Mutations in a minibinder designed against a Patiria pectinifera SRCR domain

Target, the SRCR domain of a scavenger receptor cysteine-rich domain superfamily protein: IRLVSGNQREFGAVELLVDSQWGSICADNWGPNEGAVACKQLGYCAAKGTQKGLQPARTQGKMHFSSMNCTGSESRLRDCVHTYGGYTCNGLVFEAVVQCK

Starting binder, 86 residues: MTYKEVEKLIKLAEKYIKEYLKTKDEKIAEKILKIKEKIAKYVKENFGEEMAKNMFFSEEDDLDVQFRFFLYNLRKLRILLKERYQ

Folding the sequences together gives this model.
């Protein structure tokens, strides 16, 4: 797991490594629970906030997961309920963005 | 508001956000929020209300967090506008 495209280490778009490829998460269900799991997996104490991040066609990369639905107790985002595959986010052009603390 | 006008506002907001994150000047924060309202109205009118809400609505009270998210989406919006008008 890593944060990219941010101005500081604890801020950015969330990417997961799947089959040796970094890819993003669709923000279709991206909220506080999902942010908490992501930040914990990265080694932070908590998430300060979550955001849907715009993805123009020029910047759209590999997207691994959509409909990420966490309880907040999971150790890893992969352990949450999700849809897997290189989806276009069902027409949603937003990726998962988080601020950790 | 035209594409050229909103692009100027985006660049100005990016400048003020970077300055606010360094100085925490509340007067700069007020300027950012006023510009955010204008940019959000532009996006609502040209791309739809859902797009504007997804980009700029925040439940976070911390201005540092709000402005970092706003800056992130401003940079992406600039790219989207280039795709549309170039």
């Amino acid at each position: 797991i890593r944060l990219v495209s941010g101005n500081q280490r604890e801020f950015g778009a969330v990417e997961l490594l799947v089959d040796s490829q970094w890819g993003s998460i669709c923000a279709d269900n991206w909220g506080p629970n999902e942010g908490a799991v992501a930040c914990k997996q990265l080694g932070y104490c908590a998430a300060k906030g979550t955001q849907k991040g715009l993805q123009p066609a020029r910047t759209q990369g590999k997207m691994h997961f959509s409909s990420m639905n966490c309880t907040g107790s999971e150790s890893r985002l992969r352990d949450c309920v999700h849809t897997y595959g290189g989806y276009t986010c069902n027409g949603l052009v937003f990726e998962a963005v988080v601020q950790c603390k | 508001m035209t594409y050229k006008e909103v692009e100027k506002l985006i660049k100005l907001a990016e400048k003020y956000i970077k300055e606010y994150l360094k100085t925490k000047d509340e007067k700069i924060a007020e300027k950012i929020l006023k510009i955010k309202e204008k940019i959000a109205k532009y996006v609502k009118e040209n791309f739809g209300e859902e797009m504007a809400k997804n980009m700029f609505f925040s439940e976070e009270d911390d201005l540092d967090v709000q402005f970092r998210f706003f800056l992130y989406n401003l940079r992406k919006l600039r790219i989207l506008l280039k795709e549309r008008y170039q």

The site is a strand surface formed by target Phe11, Lys48 to Leu54 and Phe94 to Gln99, bordered by a loop bearing Ser5, Asn7 and Gln8 and by the stretch from Pro56 to Thr59. The binder lays its fourth helix across it, with helix 3 alongside. All structures are predicted, and every binding outcome is computed from them rather than measured. Each design is made from and compared with the running best, initially the starting binder. Mutated residues belong to the binder, and their named contact partners to the target.

The first design is p.Glu60Leu + p.Lys76Tyr + p.Ile79Ala. Glu60 grazes Lys48 and Gly49, Lys76 lies against Leu54 and Pro56 and forms a salt bridge with Glu95, and Ile79 contacts Pro56, Arg58 and Thr59. Predicted binding is greatly reduced. No reliable pose emerges; removing both a charge pair and part of a nonpolar contact may be responsible.

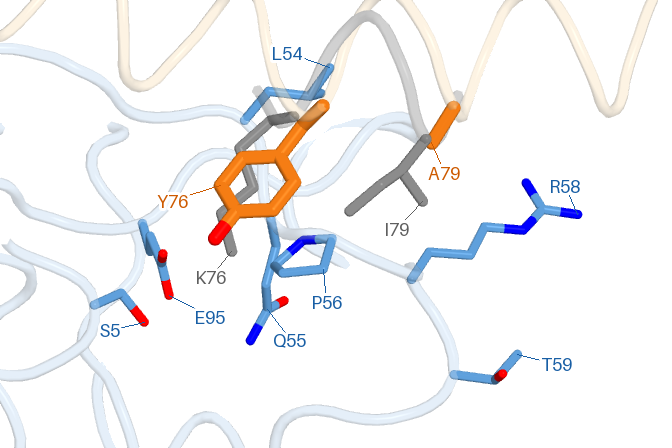
Binder p.Lys76Tyr and p.Ile79Ala near target Leu54, Pro56 and Glu95, with old side chains gray, new ones orange and target residues blue. Each close-up shows one of several predicted models, with close polar atoms joined by dashes; the text follows the consensus of the predictions, so the two can differ.

In p.Ser58Asn + p.Tyr72Phe, the serine has no stable contact, whereas the tyrosine rests on Ser5, Phe11, Gly53 and Val97 and hydrogen bonds to Glu95. Predicted binding is essentially unchanged. Asn58 only brushes Thr50 and Gln51. Phe72 keeps the packing and adds Ala13, suggesting that the ring matters more than the hydroxyl.

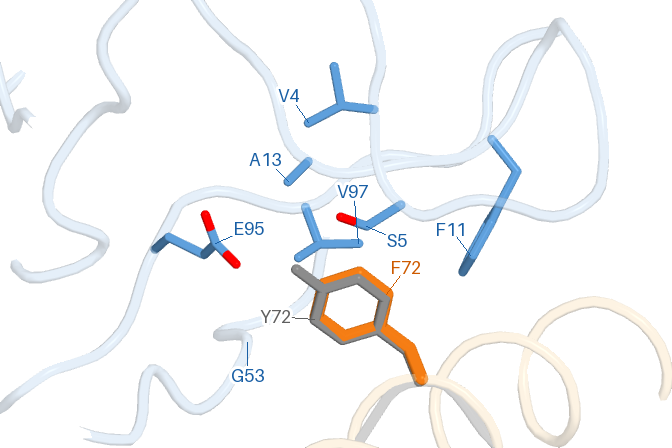
Binder p.Tyr72Phe with target Phe11, Ala13, Glu95 and Val97.

Next, p.Ile28Val + p.Lys76Arg + p.Lys82Asp alters an isoleucine outside the interface, the lysine paired with Glu95, and a lysine that skims Arg58. Predicted binding is improved, and this becomes the running best. Arg76 retains the lysine's contacts, reaches Thr59, and hydrogen bonds to Ser5 and the Leu54 backbone. Its guanidinium can serve several acceptors at once, a plausible source of the gain, although the mutation is not tested alone. Val28 and Asp82 add no firm contact.

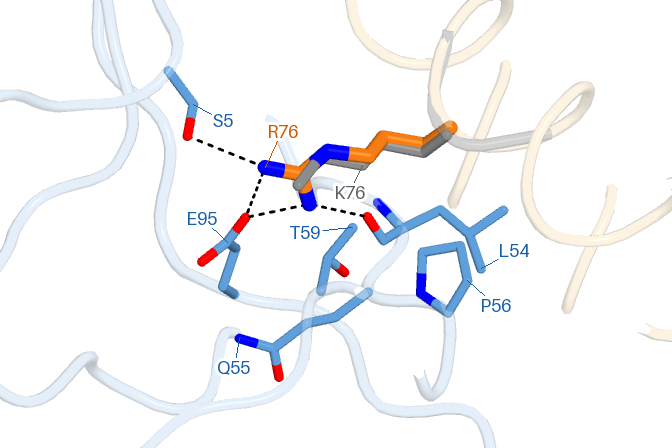
Binder p.Lys76Arg with target Ser5, Leu54, Thr59 and Glu95.

The combination p.Val65Ile + p.Arg76Lys + p.Asp82Lys restores both lysines, replacing that arginine and the aspartate near Arg58, and enlarges a valine lying on Lys48 and Gln99. The result is weaker predicted binding. Lys76 keeps the salt bridge but lacks the extra hydrogen bonds, and Ile65 misses Gln99; either loss could contribute.

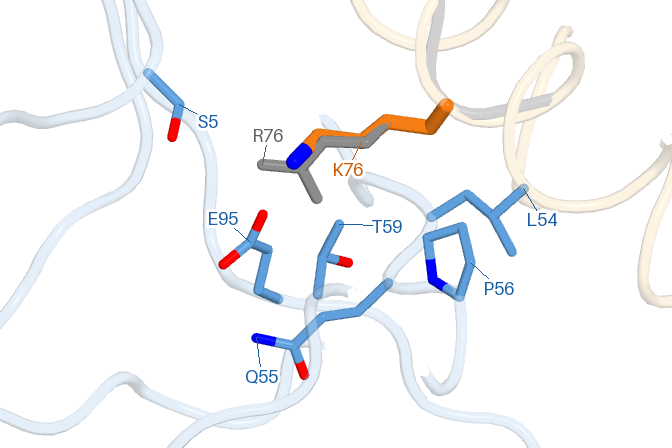
Binder p.Arg76Lys with target Ser5, Leu54 and Glu95.

With p.Tyr72His + p.Asp82Glu, the ring over Phe11 and Val97 and the aspartate beside Arg58 both change. Predicted binding is reduced. Glu82 gains a salt bridge with Arg58, but His72 loses Ser5, Gly53 and Glu95. The smaller, more polar ring probably covers this patch less well.

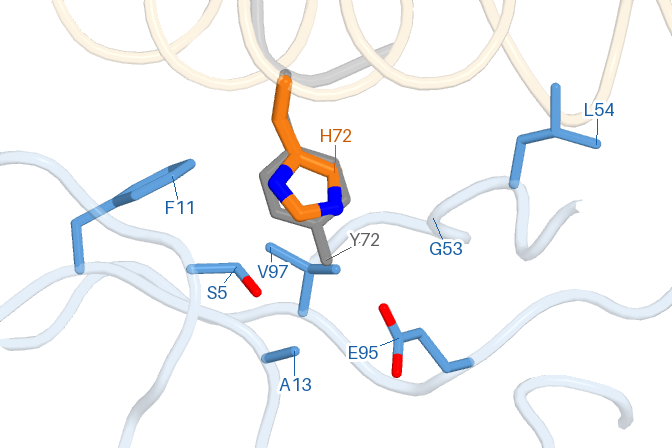
Binder p.Tyr72His with target Phe11, Gly53, Glu95 and Val97.

In p.Phe57Tyr + p.Phe69Asn + p.Leu77Phe, Phe57 and Leu77 lightly touch Gln51 and Leu54, respectively, while Phe69 spans Phe11, Gly49 to Gln51 and Val97 to Gln99. Predicted binding is much weaker. Phe77 settles against Leu54, but Asn69 retains only Gln51, and binder helix 3 loses its backbone hydrogen bonds to that residue. A short amide seems unable to replace the broad aromatic surface.

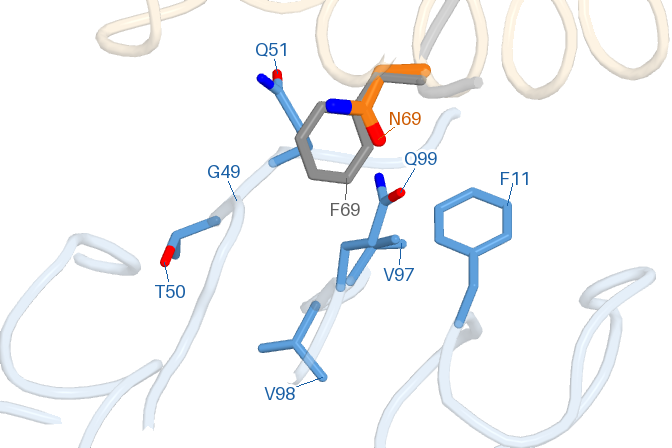
Binder p.Phe69Asn with target Phe11, Gln51 and Val97.

The design p.Asn73Tyr + p.Arg76Trp + p.Ile79Gln replaces an asparagine hydrogen bonded to the backbone of Lys52 and Leu54, the arginine at Glu95, and the isoleucine on Pro56. Predicted binding is sharply reduced. The binder cannot be placed with confidence, perhaps because bulky rings disrupt two closely fitted polar contacts.

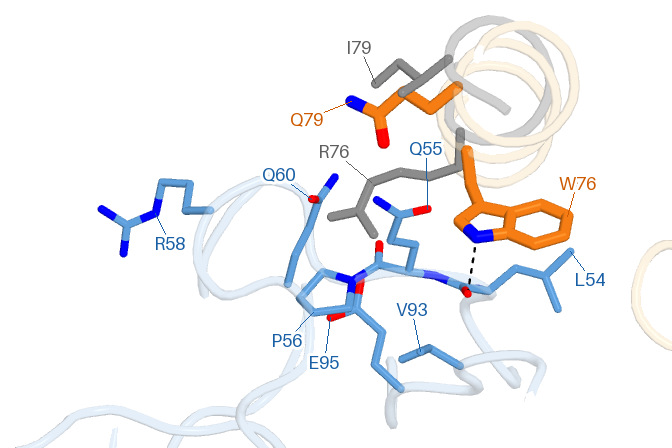
Binder p.Arg76Trp and p.Ile79Gln with target Leu54, Pro56, Arg58 and Glu95.

For p.Asn54Asp + p.Arg75Tyr, the asparagine contacts Lys52 and Phe94 and makes a backbone hydrogen bond with Gln51, while the arginine hydrogen bonds to Asn7. The pair gives weaker predicted binding. Asp54 keeps its contacts and adds a salt bridge with Lys52, but Tyr75 finds no lasting partner, making it the likelier cause.

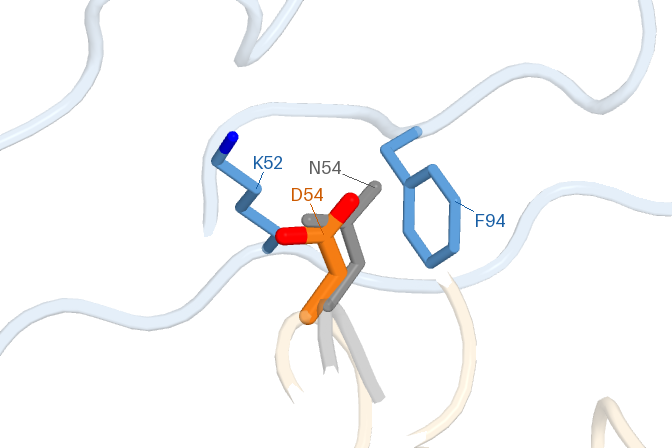
Binder p.Asn54Asp with target Lys52 and Phe94.

In p.Glu60Val + p.Tyr72Phe, a glutamate at the margin of Lys48 and Gly49 changes along with the tyrosine bonded to Glu95. Predicted binding is stronger, and both mutations enter the running best. Phe72 again trades the hydrogen bond for contact with Ala13, while Val60 remains marginal. Because Phe72 gave no net gain alongside Asn58, the valine may contribute, though its contacts do not show how.

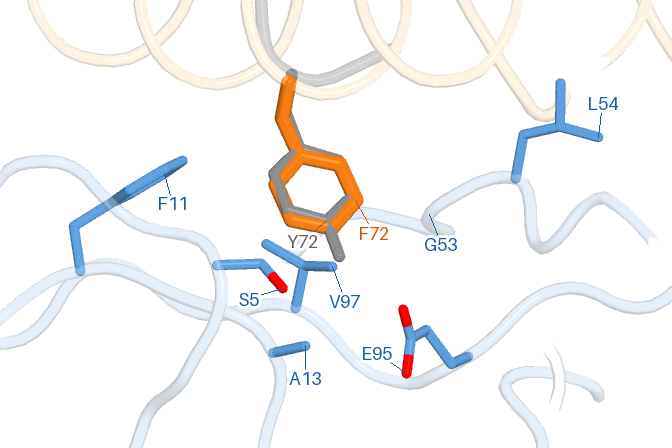
Binder p.Tyr72Phe with target Phe11, Ala13, Glu95 and Val97.

The mutations p.Met55Ile + p.Val60Tyr + p.Arg68Ile affect a methionine on Leu54 and Phe94, the marginal valine, and an arginine that rests on Phe11 and hydrogen bonds to Gln8. Predicted binding is reduced. Tyr60 gains hydrogen bonds to Thr50, but Ile55 loses Leu54 and Ile68 loses Gln8. The branched side chains may lack the reach of those they replace, and isoleucine has no side-chain donor.

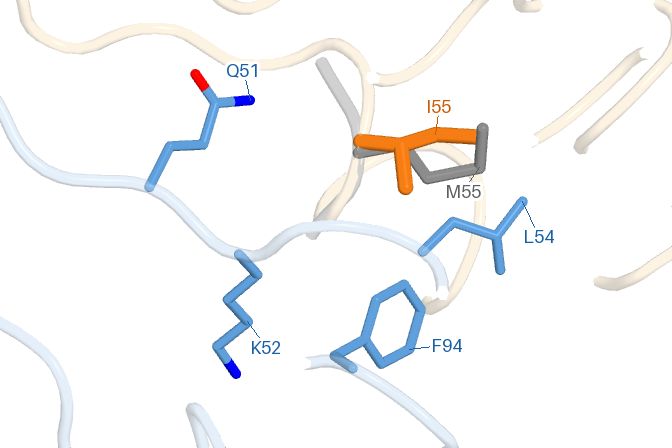
Binder p.Met55Ile with target Leu54 and Phe94.

In p.Asn54Asp + p.Phe57Asp + p.Glu59Leu, the asparagine beside Lys52 changes with two loop residues, Phe57 grazing Gln51 and Glu59 grazing Pro32 and Thr50. There is no appreciable change in predicted binding. Asp54 again pairs with Lys52, Asp57 stays peripheral and Leu59 has no stable contact. This exposed salt bridge appears to offer little, unless the loop mutations offset it.

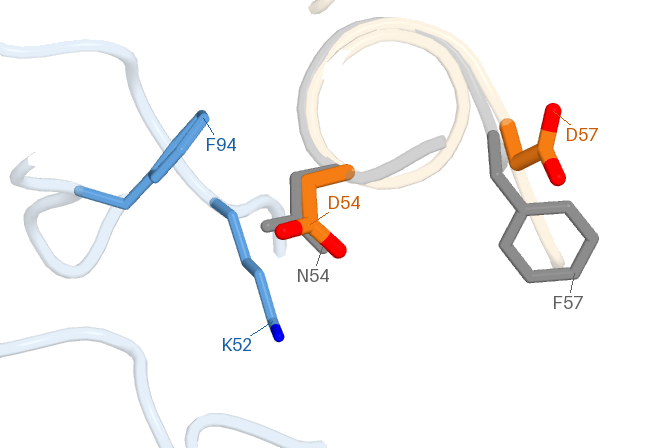
Binder p.Asn54Asp and p.Phe57Asp with target Lys52 and Phe94.

The design p.Arg68Pro + p.Arg75Gln + p.Arg76His replaces the arginines that engage Gln8, Asn7 and Glu95, respectively. Predicted binding is far weaker. All three links disappear, as does the bond to Ser5, although His76 still binds the Leu54 backbone. Shorter side chains probably cannot span these gaps, and proline may also distort the helix.

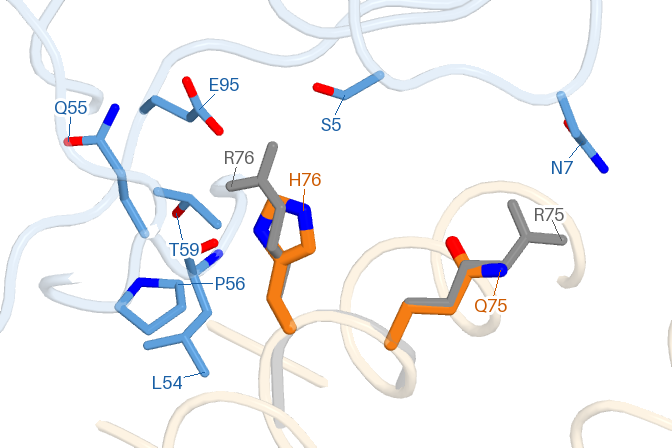
Binder p.Arg76His and p.Arg75Gln with target Ser5, Asn7, Leu54 and Glu95.

With p.Asn54Gln + p.Arg68Gln + p.Gln86Leu, the residues changed are those at Lys52 and Gln8 and the terminal glutamine, which has no stable contact. Predicted binding is reduced. Gln54 adds a hydrogen bond to Lys52, but Gln68 bonds to Asn7 instead of Gln8, and binder Arg75 loses Asn7. This rearrangement at the target loop may explain the decline.

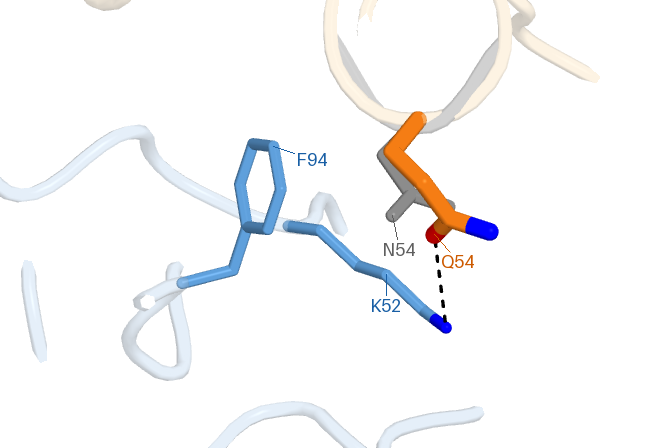
Binder p.Asn54Gln with target Lys52 and Phe94.

In p.Phe72Tyr + p.Asn73Gln + p.Arg76Lys, the ring on Phe11 and the arginine at Glu95 revert, and the asparagine holding the Lys52 and Leu54 backbone is lengthened. A large reduction in predicted binding follows. Gln73 keeps those bonds, but Lys76 lacks the arginine's, and binder Asn54 and Met55 lose their backbone bonds to Gln51. The extra methylene may shift the binder, compounding the reversions.

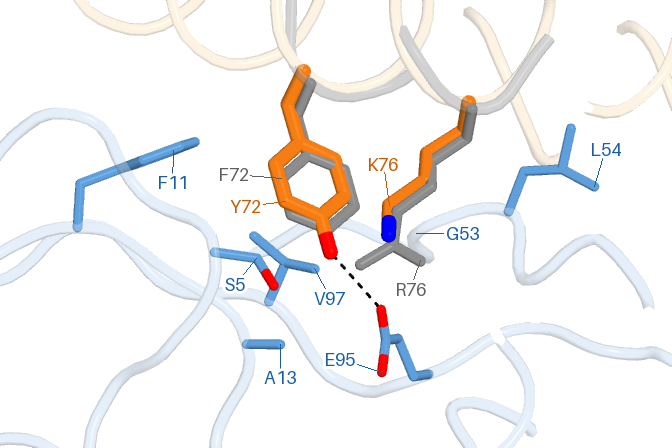
Binder p.Phe72Tyr and p.Arg76Lys with target Ser5, Phe11, Leu54 and Glu95.

The pair p.Phe72Leu + p.Asn73Ser shrinks both the ring over Phe11 and Val97 and the adjacent backbone-binding asparagine. Predicted binding is much weaker. No dependable pose is obtained. Leucine presumably covers less of the patch, and serine may be too short to bridge two backbone sites.

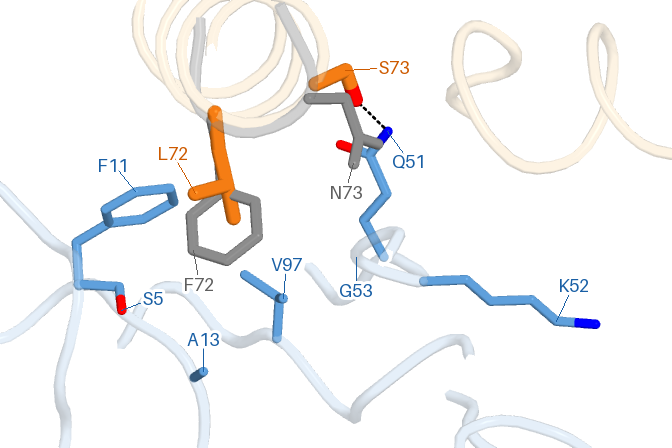
Binder p.Phe72Leu and p.Asn73Ser with target Phe11, Lys52, Gly53 and Val97.

In p.Phe57Leu + p.Phe69Lys + p.Leu77Arg, residues skimming Gln51 and Leu54 change together with the phenylalanine spanning the strands. Predicted binding is greatly reduced. The pose is uncertain, plausibly because a charge now occupies a site suited to a nonpolar ring.

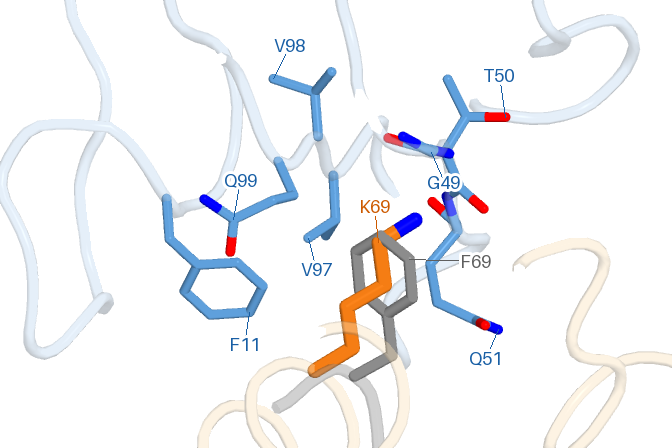
Binder p.Phe69Lys, laid onto the earlier design's pose, with target Phe11, Gln51 and Val97.

The design p.Phe57Glu + p.Ser58Asn + p.Leu71Arg alters a phenylalanine grazing Gln51, a serine without a stable partner, and a leucine grazing Asn7. Predicted binding is improved, and all three are carried forward. Glu57 and Arg71 stay peripheral, but Asn58 hydrogen bonds to Gln51, and the unmutated binder Glu59 now rests on Pro32 and bonds to the side chain and backbone of Thr50. The loop appears better seated. Asn58 made no such bond earlier, so its effect probably depends on its neighbors.

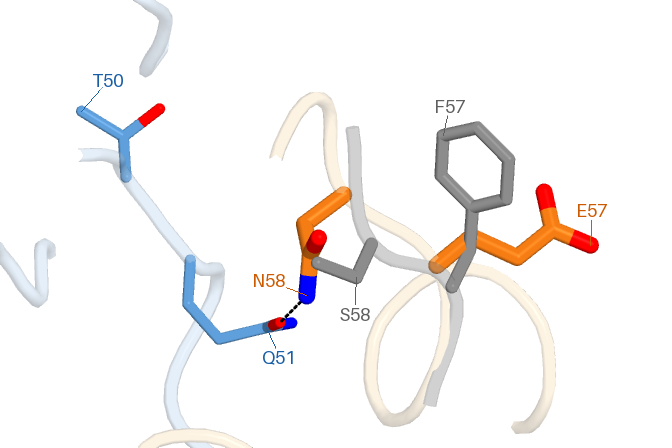
Binder p.Ser58Asn and p.Phe57Glu with target Thr50 and Gln51.

For p.Met51Tyr + p.Arg68Lys + p.Ile79Thr, the methionine lies on Leu54 and Leu92, the arginine engages Gln8 and Phe11, and the isoleucine contacts Pro56, Arg58 and Thr59. Predicted binding is about the same, and the running best stands. Tyr51 moves to Phe94 and Thr79 keeps only Pro56. Lys68 preserves both contacts, suggesting that either long basic residue can serve here.

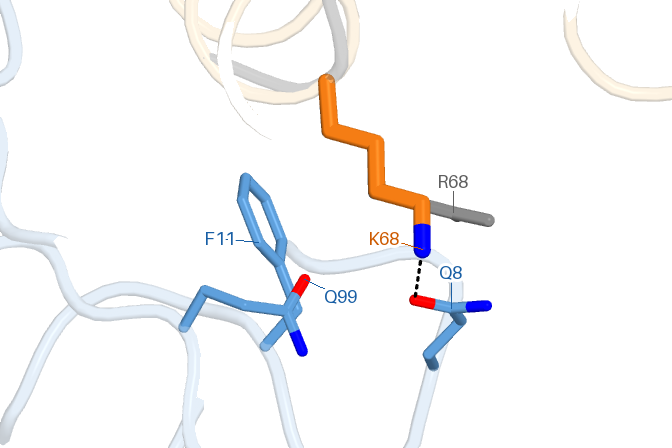
Binder p.Arg68Lys with target Gln8 and Phe11.

In p.Met55Trp + p.Phe69Glu + p.Leu80Pro, the original residues cover Leu54 and Phe94, the central strands, and Leu54 and Pro56, respectively. Predicted binding is far weaker. No credible pose results; a buried carboxylate, a crowding indole and a proline within the helix could each be responsible.

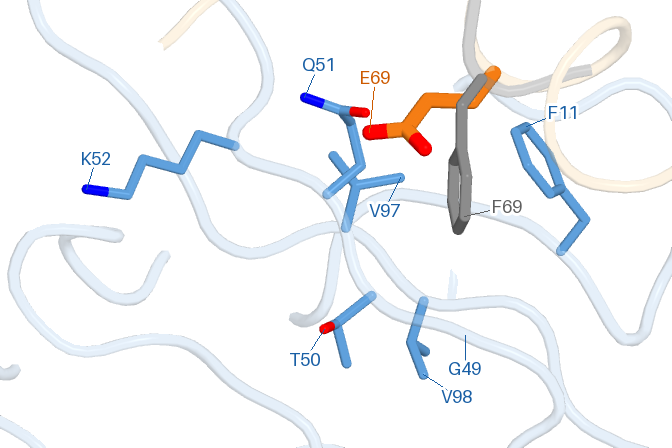
Binder p.Phe69Glu, laid onto the earlier design's pose, with target Phe11, Gln51 and Val97.

The best design overall carries p.Ile28Val + p.Phe57Glu + p.Ser58Asn + p.Glu60Val + p.Leu71Arg + p.Tyr72Phe + p.Lys76Arg + p.Lys82Asp. Its predicted binding is much stronger than that of the starting binder, and its interface is modelled with confidence.

Final binder: MTYKEVEKLIKLAEKYIKEYLKTKDEKVAEKILKIKEKIAKYVKENFGEEMAKNMFENEVDDLDVQFRFFRFNLRRLRILLDERYQ

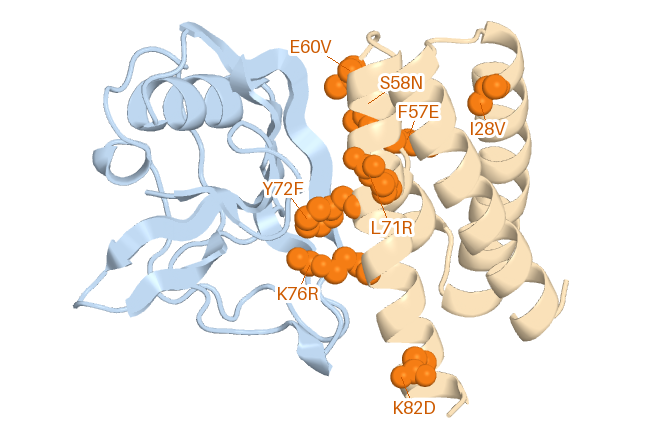
The final complex, with the target pale blue, the binder pale orange and side chains that differ from the start as orange spheres.

The predictions favor a helix with phenylalanines at binder positions 69 and 72 over target Phe11 and Val97, with tyrosine also workable at 72. They favor Asn73 against the target backbone and Arg76 linking target Ser5, Leu54 and Glu95. At the edge, a long basic residue at binder 68 and arginine at 75 suit target Gln8 and Asn7. Binder Met55 and Leu80 provide nonpolar cover for target Leu54, and Asn58 and Glu59 supply hydrogen bonds to target Gln51 and Thr50. Since mutations are always combined, these individual preferences remain inferences. The predictions disfavor polar or charged residues at 69, smaller side chains at 72, replacement of Asn73, aromatic residues at 76, prolines in helix 4, and trading established contacts for peripheral salt bridges.